The target is a bacterial transcriptional regulator, or possibly one domain of it.

Target sequence: MESLGKFLRKERETRNISLEQVSKFTKIKQHHLIAIEEGRPELLPPAPYVKGYLNVYAKYLTLDPKNIVLRYEEYLKSLIPPESIELQHQALHKKKSPRPWYSLSFIFS

Starting nanobody, numbered sequentially along the chain: EVQLQASGGGLVQAGGSLRLSCAASGSDFDILQMAWYRQSPGKERELVAKSESGLTSYADSVKGRFTISNDAAKNTVDLQMNSLKPEDTAVYYCNAYSIPDDAIEVDIEEVWGQGTQVTVSS

Structure prediction before any mutation:
């Protein structure tokens, strides 16, 4: 999560785009954008919302949203103990599996 | 706009199996998560199983008996229900979170399918 956030910040700053500009265009609150860029997942909503945020944030920066979202999905997979996949009502732990559901979603994965 | 169609319900004896299917249809959308919920008579709707990026989660009451799987080529998510019990009797609903393909702002939508009845006789 930290490396993805640093990458996004660098790409935004290289384009001379402020967080305020991103927030205004994408409707993502600035504190969520800050949490993404600083790699602070505890300050973020559940994963479906974060994937949506990353999708539109990447599009705004003219990056490949599928790639950005995949990197987040790999992070999510790293949080799951190898054999402990369980339902945690509103919270997901993961085993490694790709992400495809939102950038590539039903188009494919 | 995404539409969800659930199917595969029916009447089955305890110990039996059923396979539910949920098909997502529509154009120009990405699905962020799919899940199955159920609602028993007199109870609130509860989460049964969730699929997100190939990662799966289950309610404790169904773990080991139910398996969620998705087929991205068919835009479906299935729920294989084994070792069914009378307490599994409920209306089962499929659920998804989606975002339009062309979204330039955060526009995440929650979508529900029709219920499909599952009845497990003792």

All structures and outcomes described here come from prediction, and none from experiment.

## Variant 1

What happens when the starting nanobody, the first baseline, takes L32I in CDR1 and S57D in CDR2?

Prediction: The variant comes out behind. In the baseline, L32 only grazes the target's P48, K51 and G52, and S57 brushes its E86. Aspartate might repel that glutamate, but the variant has no reliable pose in which to check.

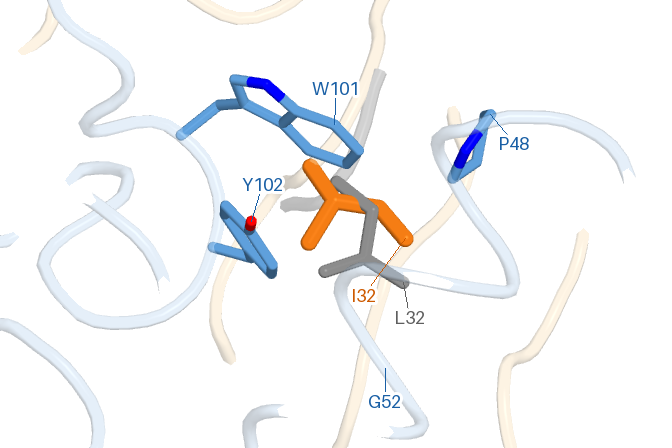
L32I near target P48 and G52, with the old side chain gray, the new one orange and target residues blue. Only one of the repeated predictions is pictured each time, with dashes for its possible hydrogen bonds; only those that persist from model to model count as bonds in the text.

## Variant 2

How do D30G in CDR1, L55T in CDR2 and I99V in CDR3 fare together?

Prediction: Predicted affinity falls. Binder D30 hardly reaches target N55, but L55 rests against target L76, K77 and I80, and I99 covers target G52. Shortening both hydrophobic side chains may leave these surfaces underfilled, though the new contacts are uncertain.

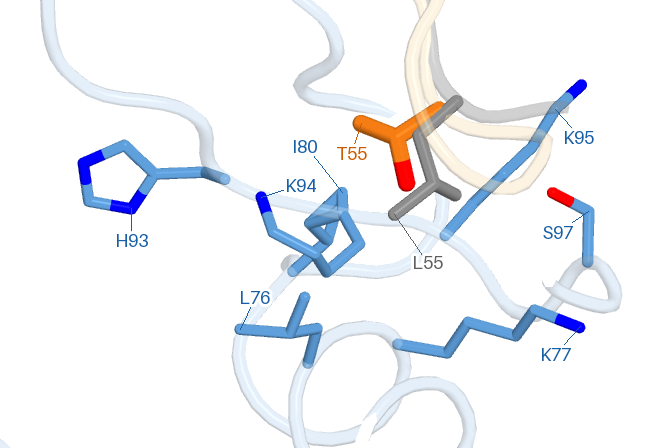
L55T beside target L76, K77 and I80.

## Variant 3

What do I99G and V106L do in CDR3?

Prediction: The pair ranks behind the baseline, with no dependable pose. Glycine removes the side chain lying over target G52. Leucine lengthens V106, which touches target I28 and Y53 and forms a backbone-to-backbone hydrogen bond with T26. Either mutation could disturb the fit.

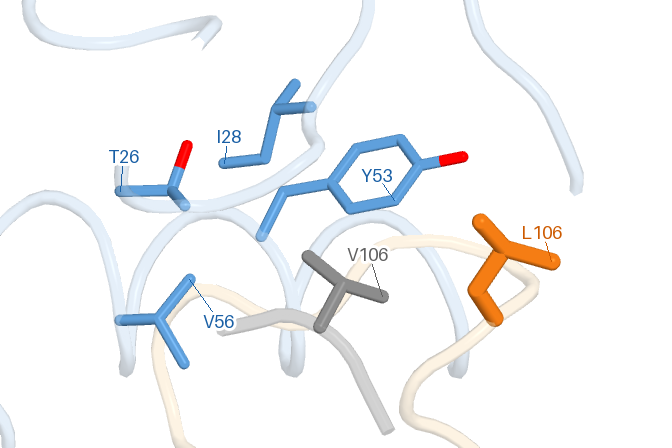
V106L among target T26, I28, Y53 and V56.

## Variant 4

How does CDR3 respond to D101E, E105G and V106P?

Prediction: Predicted affinity drops. In the baseline, D101 makes a backbone hydrogen bond to target K59, and E105 lies against target T26 and K27. Glycine gives up that side chain, while proline lacks the backbone NH that valine can offer. With no settled pose, the cause stays open.

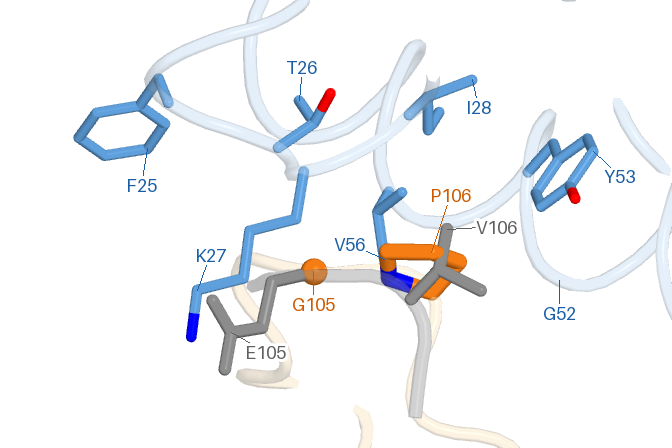
V106P and E105G near target T26, K27, I28 and Y53.

## Variant 5

What follows from L55T and S57W in CDR2?

Prediction: This combination falls behind, and its placement is uncertain. Threonine again offers less nonpolar surface than leucine to target L76, K77 and I80. Tryptophan also adds considerable bulk where serine just skims target E86, so threonine cannot be blamed alone.

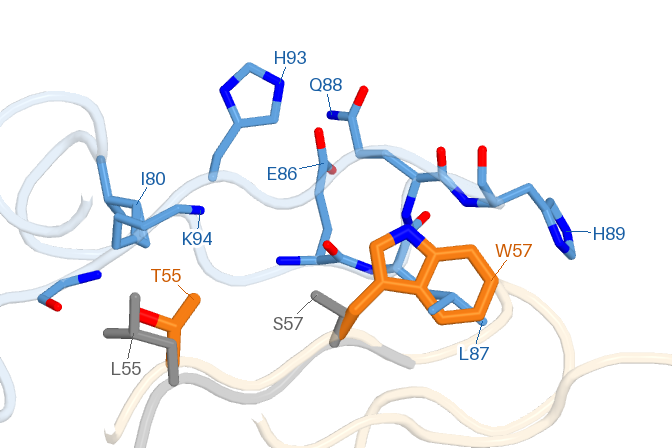
L55T and S57W near target I80, E86 and Q88.

## Variant 6

What if V106P is paired with E105D in CDR3?

Prediction: The baseline stays ahead. Aspartate keeps the charge of E105 but has less reach toward target T26 and K27, and proline constrains the backbone next door. Both could disturb this stretch of the loop, but no trustworthy pose shows how.

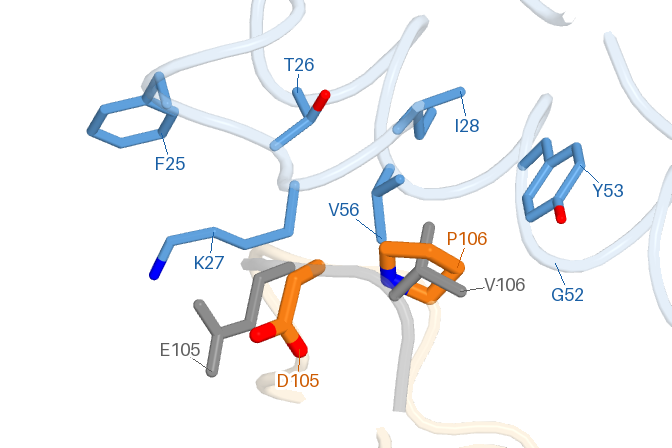
V106P and E105D near target T26, K27, I28 and Y53.

## Variant 7

Where does the design land with E52I in CDR2, plus I99S and I108Y in CDR3?

Prediction: It lands behind the baseline, without a clear pose. Isoleucine cannot keep the salt bridge from binder E52 to target K51. Serine offers less cover for target G52, and tyrosine may be too large where I108 meets target Y49 and G52.

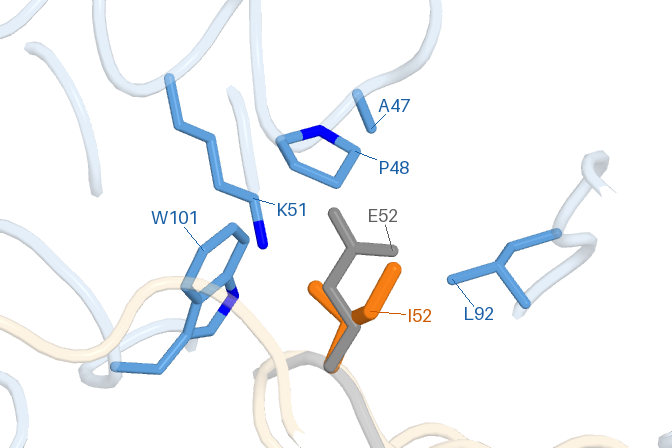
E52I beside target A47, P48 and K51.

## Variant 8

What is the effect of D101T with V106P in CDR3?

Prediction: Predicted affinity rises, and both mutations enter the baseline. The pose shifts, with T101 keeping the backbone hydrogen bond to target K59. P106 loses the bond to target T26, but its nonpolar ring touches V56 as well as I28 and Y53. Binder E105 also loses contact with T26.

Proline appeared in variants 4 and 6 too, so its value seems to depend on the accompanying mutations.

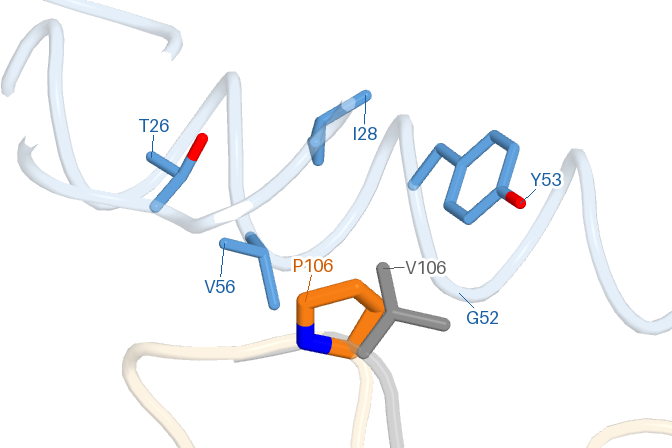
V106P among target T26, I28, Y53 and V56.

## Variant 9

How do I31N and L32N in CDR1 fare with E52K in CDR2?

Prediction: They come out far behind, with no reliable pose. Binder I31 has no lasting target contact, but L32 now rests on target K51 and makes a backbone hydrogen bond to it. Asparagine makes that position polar. E52 only grazes K51 in this baseline, yet a lysine there could repel it.

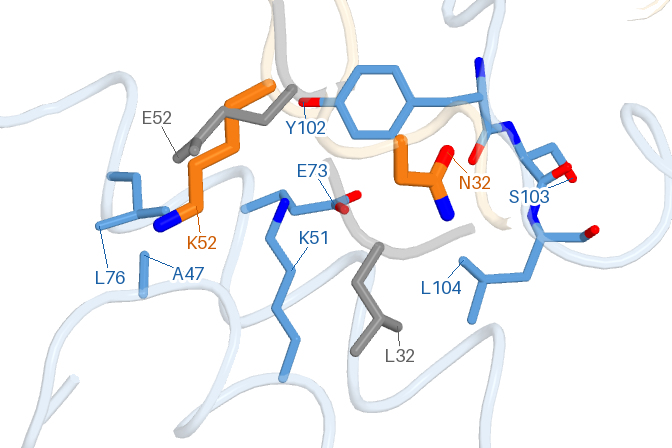
E52K and L32N near target A47, K51, E73 and L76.

## Variant 10

What comes of F29G in CDR1 and P106Q in CDR3?

Prediction: Predicted affinity falls sharply, and the pose is unresolved. Glutamine brings a polar amide to where P106 meets target I28, Y53 and V56, a largely hydrophobic patch. Binder F29 makes no steady contact, but it may support the shape of CDR1 in a way glycine cannot.

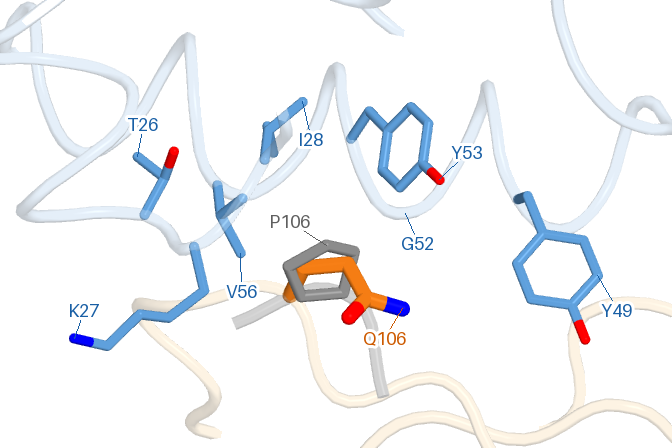
P106Q among target I28, Y53 and V56.

## Variant 11

What do S51F in CDR2 and Y97N in CDR3 bring?

Prediction: The variant trails by a wide margin and has no dependable pose. Binder Y97 lies against target P48 and Y49, ring-shaped partners that asparagine would probably cover poorly. S51 has no regular contact with the target, so any harm from phenylalanine may come from crowding within the nanobody.

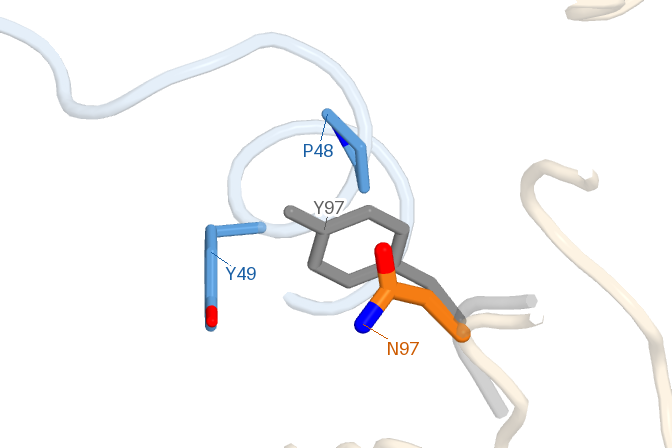
Y97N beside target P48 and Y49.

## Variant 12

How does CDR3 do with I99F and I108V?

Prediction: The pair comes out ahead and becomes the baseline. I99 only skims target G52, N55 and V56, whereas F99 sits against them in a shifted pose. A glycine leaves room on a helix surface, which a broad ring plausibly fills. The smaller V108 keeps target Y49 and trades G52 for P48. The share of each mutation is unknown.

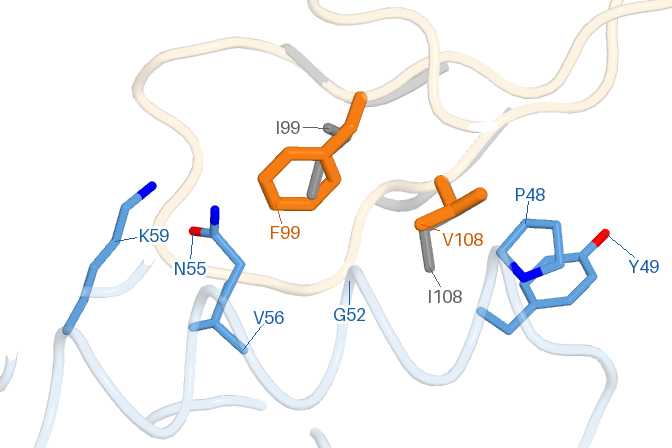
I108V and I99F near target P48, Y49, G52, N55 and V56.

## Variant 13

What happens with Q33R in CDR1 and V108A in CDR3?

Prediction: There is a large fall in predicted affinity. Both original residues touch target P48, and V108 also meets Y49. Alanine may be too short to reach them, while arginine adds length and charge against a nonpolar ring. The new contacts cannot be read with confidence.

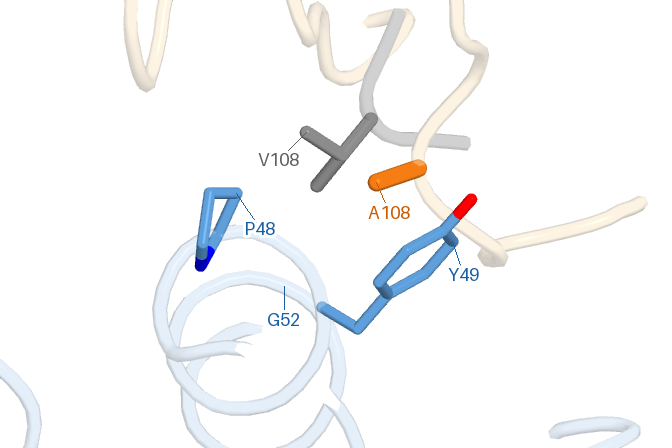
V108A near target P48, Y49 and G52.

## Variant 14

How does the baseline take S57H in CDR2, with T101E and A103W in CDR3?

Prediction: The result is far behind, with an uncertain pose. Binder S57 has no stable contact here, but T101 and A103 both make backbone hydrogen bonds to target K59. Such bonds depend on loop shape, which larger side chains might alter. Glutamate could in principle attract K59, yet neither variant carrying E101 comes out ahead.

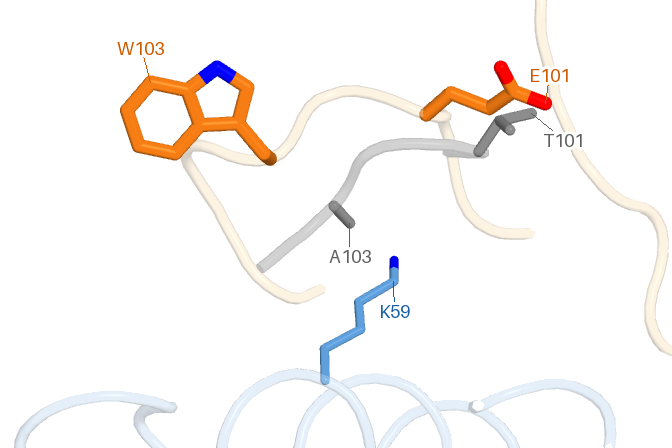
A103W and T101E beside target K59.

## Variant 15

What is the outcome of L32E in CDR1 with Y58V in CDR2?

Prediction: Predicted affinity drops steeply, and no clear pose emerges. Binder L32 lies against target P48 and K51, with a backbone hydrogen bond to the latter. Glutamate complements lysine in charge, but this spot may favor nonpolar contact with the proline and the lysine's carbon chain. Binder Y58 has no steady contact, so the interface does not explain its part.

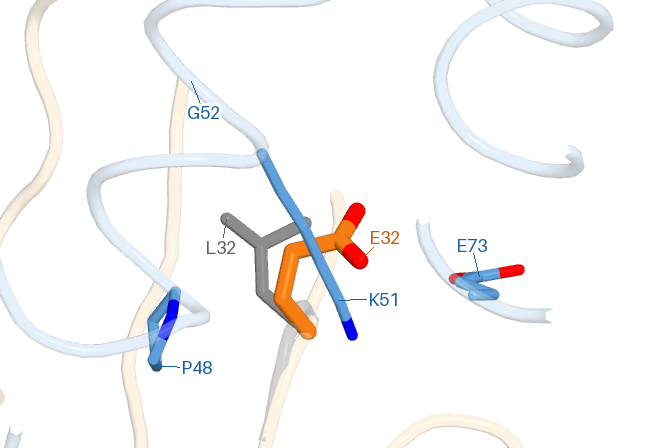
L32E near target P48, K51 and E73.

## Variant 16

What do L55I in CDR2 and D102W in CDR3 change?

Prediction: The variant moves ahead, and both mutations are carried forward. L55 touches target L76 and K77 in the baseline. As the pose shifts, I55 reaches I80 too, suggesting that its branched shape suits this patch. Binder position 102 only brushes target K59 with either side chain, so the contacts reveal no role for tryptophan.

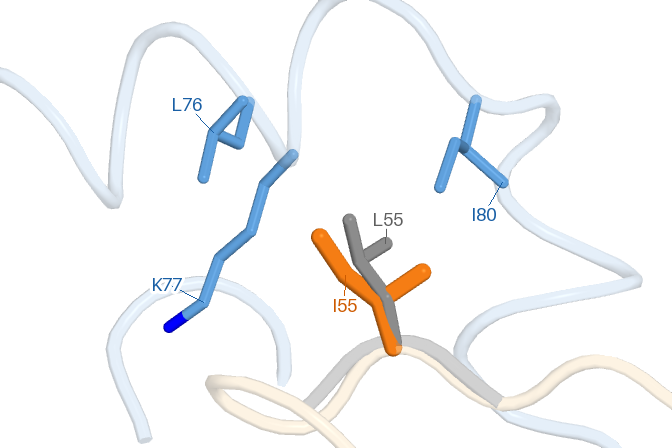
L55I against target L76, K77 and I80.

## Variant 17

How does L32V in CDR1 combine with S98A and P106F in CDR3?

Prediction: Predicted affinity rises, making this the baseline. V32 preserves leucine's contacts with target P48 and K51, and position 98 still has no steady contact. F106 keeps target G52 and Y53, gives up I28 and V56, and gains Y49. It also restores the backbone-to-backbone hydrogen bond with target T26. The pose shifts, and binder V108 loses target P48.

An aromatic ring against the target's tyrosines, together with a backbone NH, is a plausible source of the gain, though no variant isolates it.

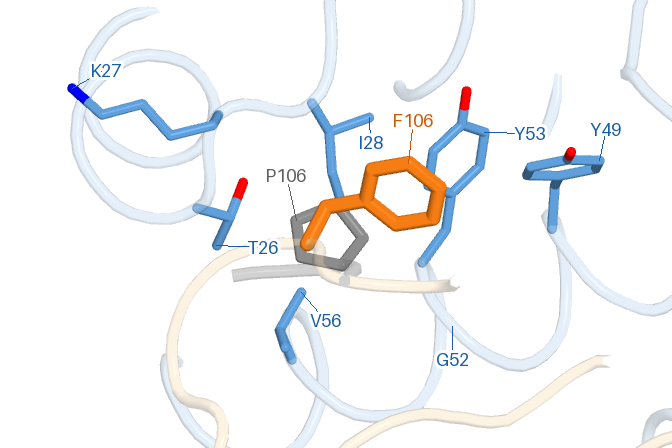
P106F among target T26, Y49, G52 and Y53.

## Variant 18

What results from S53H in CDR2, with A103G and V108I in CDR3?

Prediction: The design ends up far behind, without a reliable pose. Binder S53 hydrogen bonds to target K51 and E73, in a space that may be too tight for histidine. Glycine could loosen the backbone where A103 bonds to target K59. Isoleucine at 108, next to target Y49, returns to the starting residue but may fit differently beside F99 and F106.

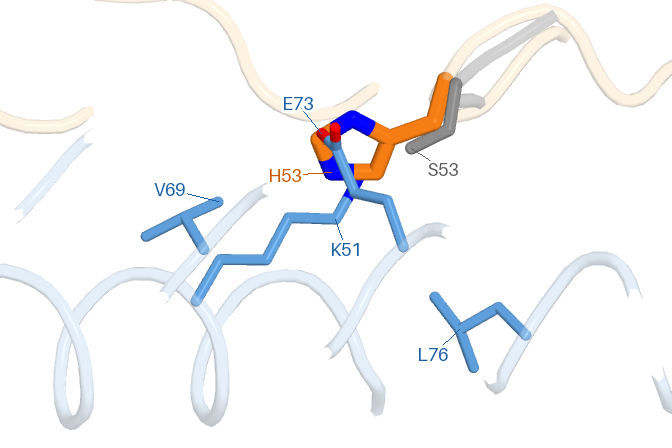
S53H near target K51 and E73.

## Variant 19

How do I55F in CDR2 and T101V in CDR3 compare with the baseline?

Prediction: They come out behind. I55 sits against target L76, K77 and I80, but in the shifted pose F55 has no lasting target contact. V101 retains the backbone hydrogen bond to target K59. The ring's poor fit is the likelier explanation, although losing threonine's hydroxyl may also matter.

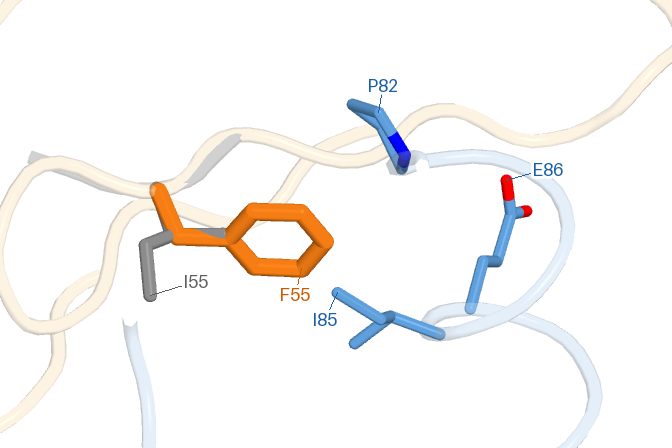
I55F with target P82, I85 and E86.

## What the target favors

Variant 17 is the best design, far ahead of the start in the prediction and with a confidently modelled interface. It carries L32V, L55I, S98A, I99F, D101T, D102W, V106F and I108V.

Final sequence: EVQLQASGGGLVQAGGSLRLSCAASGSDFDIVQMAWYRQSPGKERELVAKSESGITSYADSVKGRFTISNDAAKNTVDLQMNSLKPEDTAVYYCNAYAFPTWAIEFDVEEVWGQGTQVTVSS

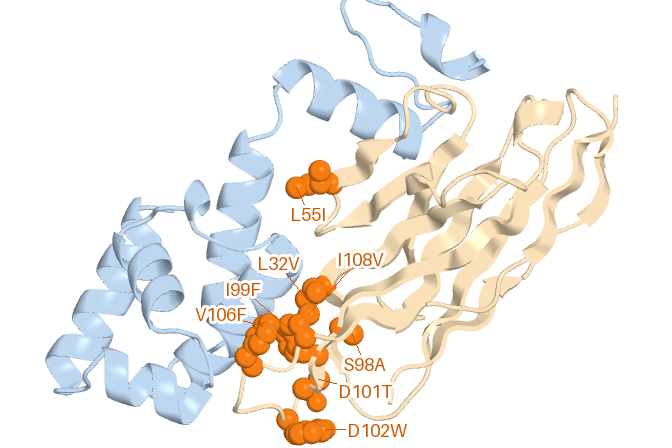
The final complex, with the target pale blue, the binder pale orange and side chains that differ from the start shown as orange spheres.

The predictions favor nonpolar cover for the target's helical surface from P48 to N55. The binder supplies aromatic rings at Y97, F99 and F106 and compact valines at 32 and 108, while its Q33 also touches P48. At binder position 55, they favor a branched aliphatic side chain against target L76, K77 and I80.

Polar contacts surround this core. Acidic E52 on the binder forms a salt bridge with target K51, and the small hydroxyl side chain of S53 suits target K51 and E73. Backbone hydrogen bonds link binder V32 to target K51, T56 to Q88, T101 and A103 to K59, and F106 to T26, so loop shape probably matters too.

Because every variant combines mutations, the cautions are inferences. On the binder, the predictions argue against polar replacements at 32, 97 and 106, small residues at 99, and threonine or phenylalanine at 55. They also discourage losing the acid at 52, adding bulk at 53 or 103, and placing glutamate at 101 or alanine or tyrosine at 108.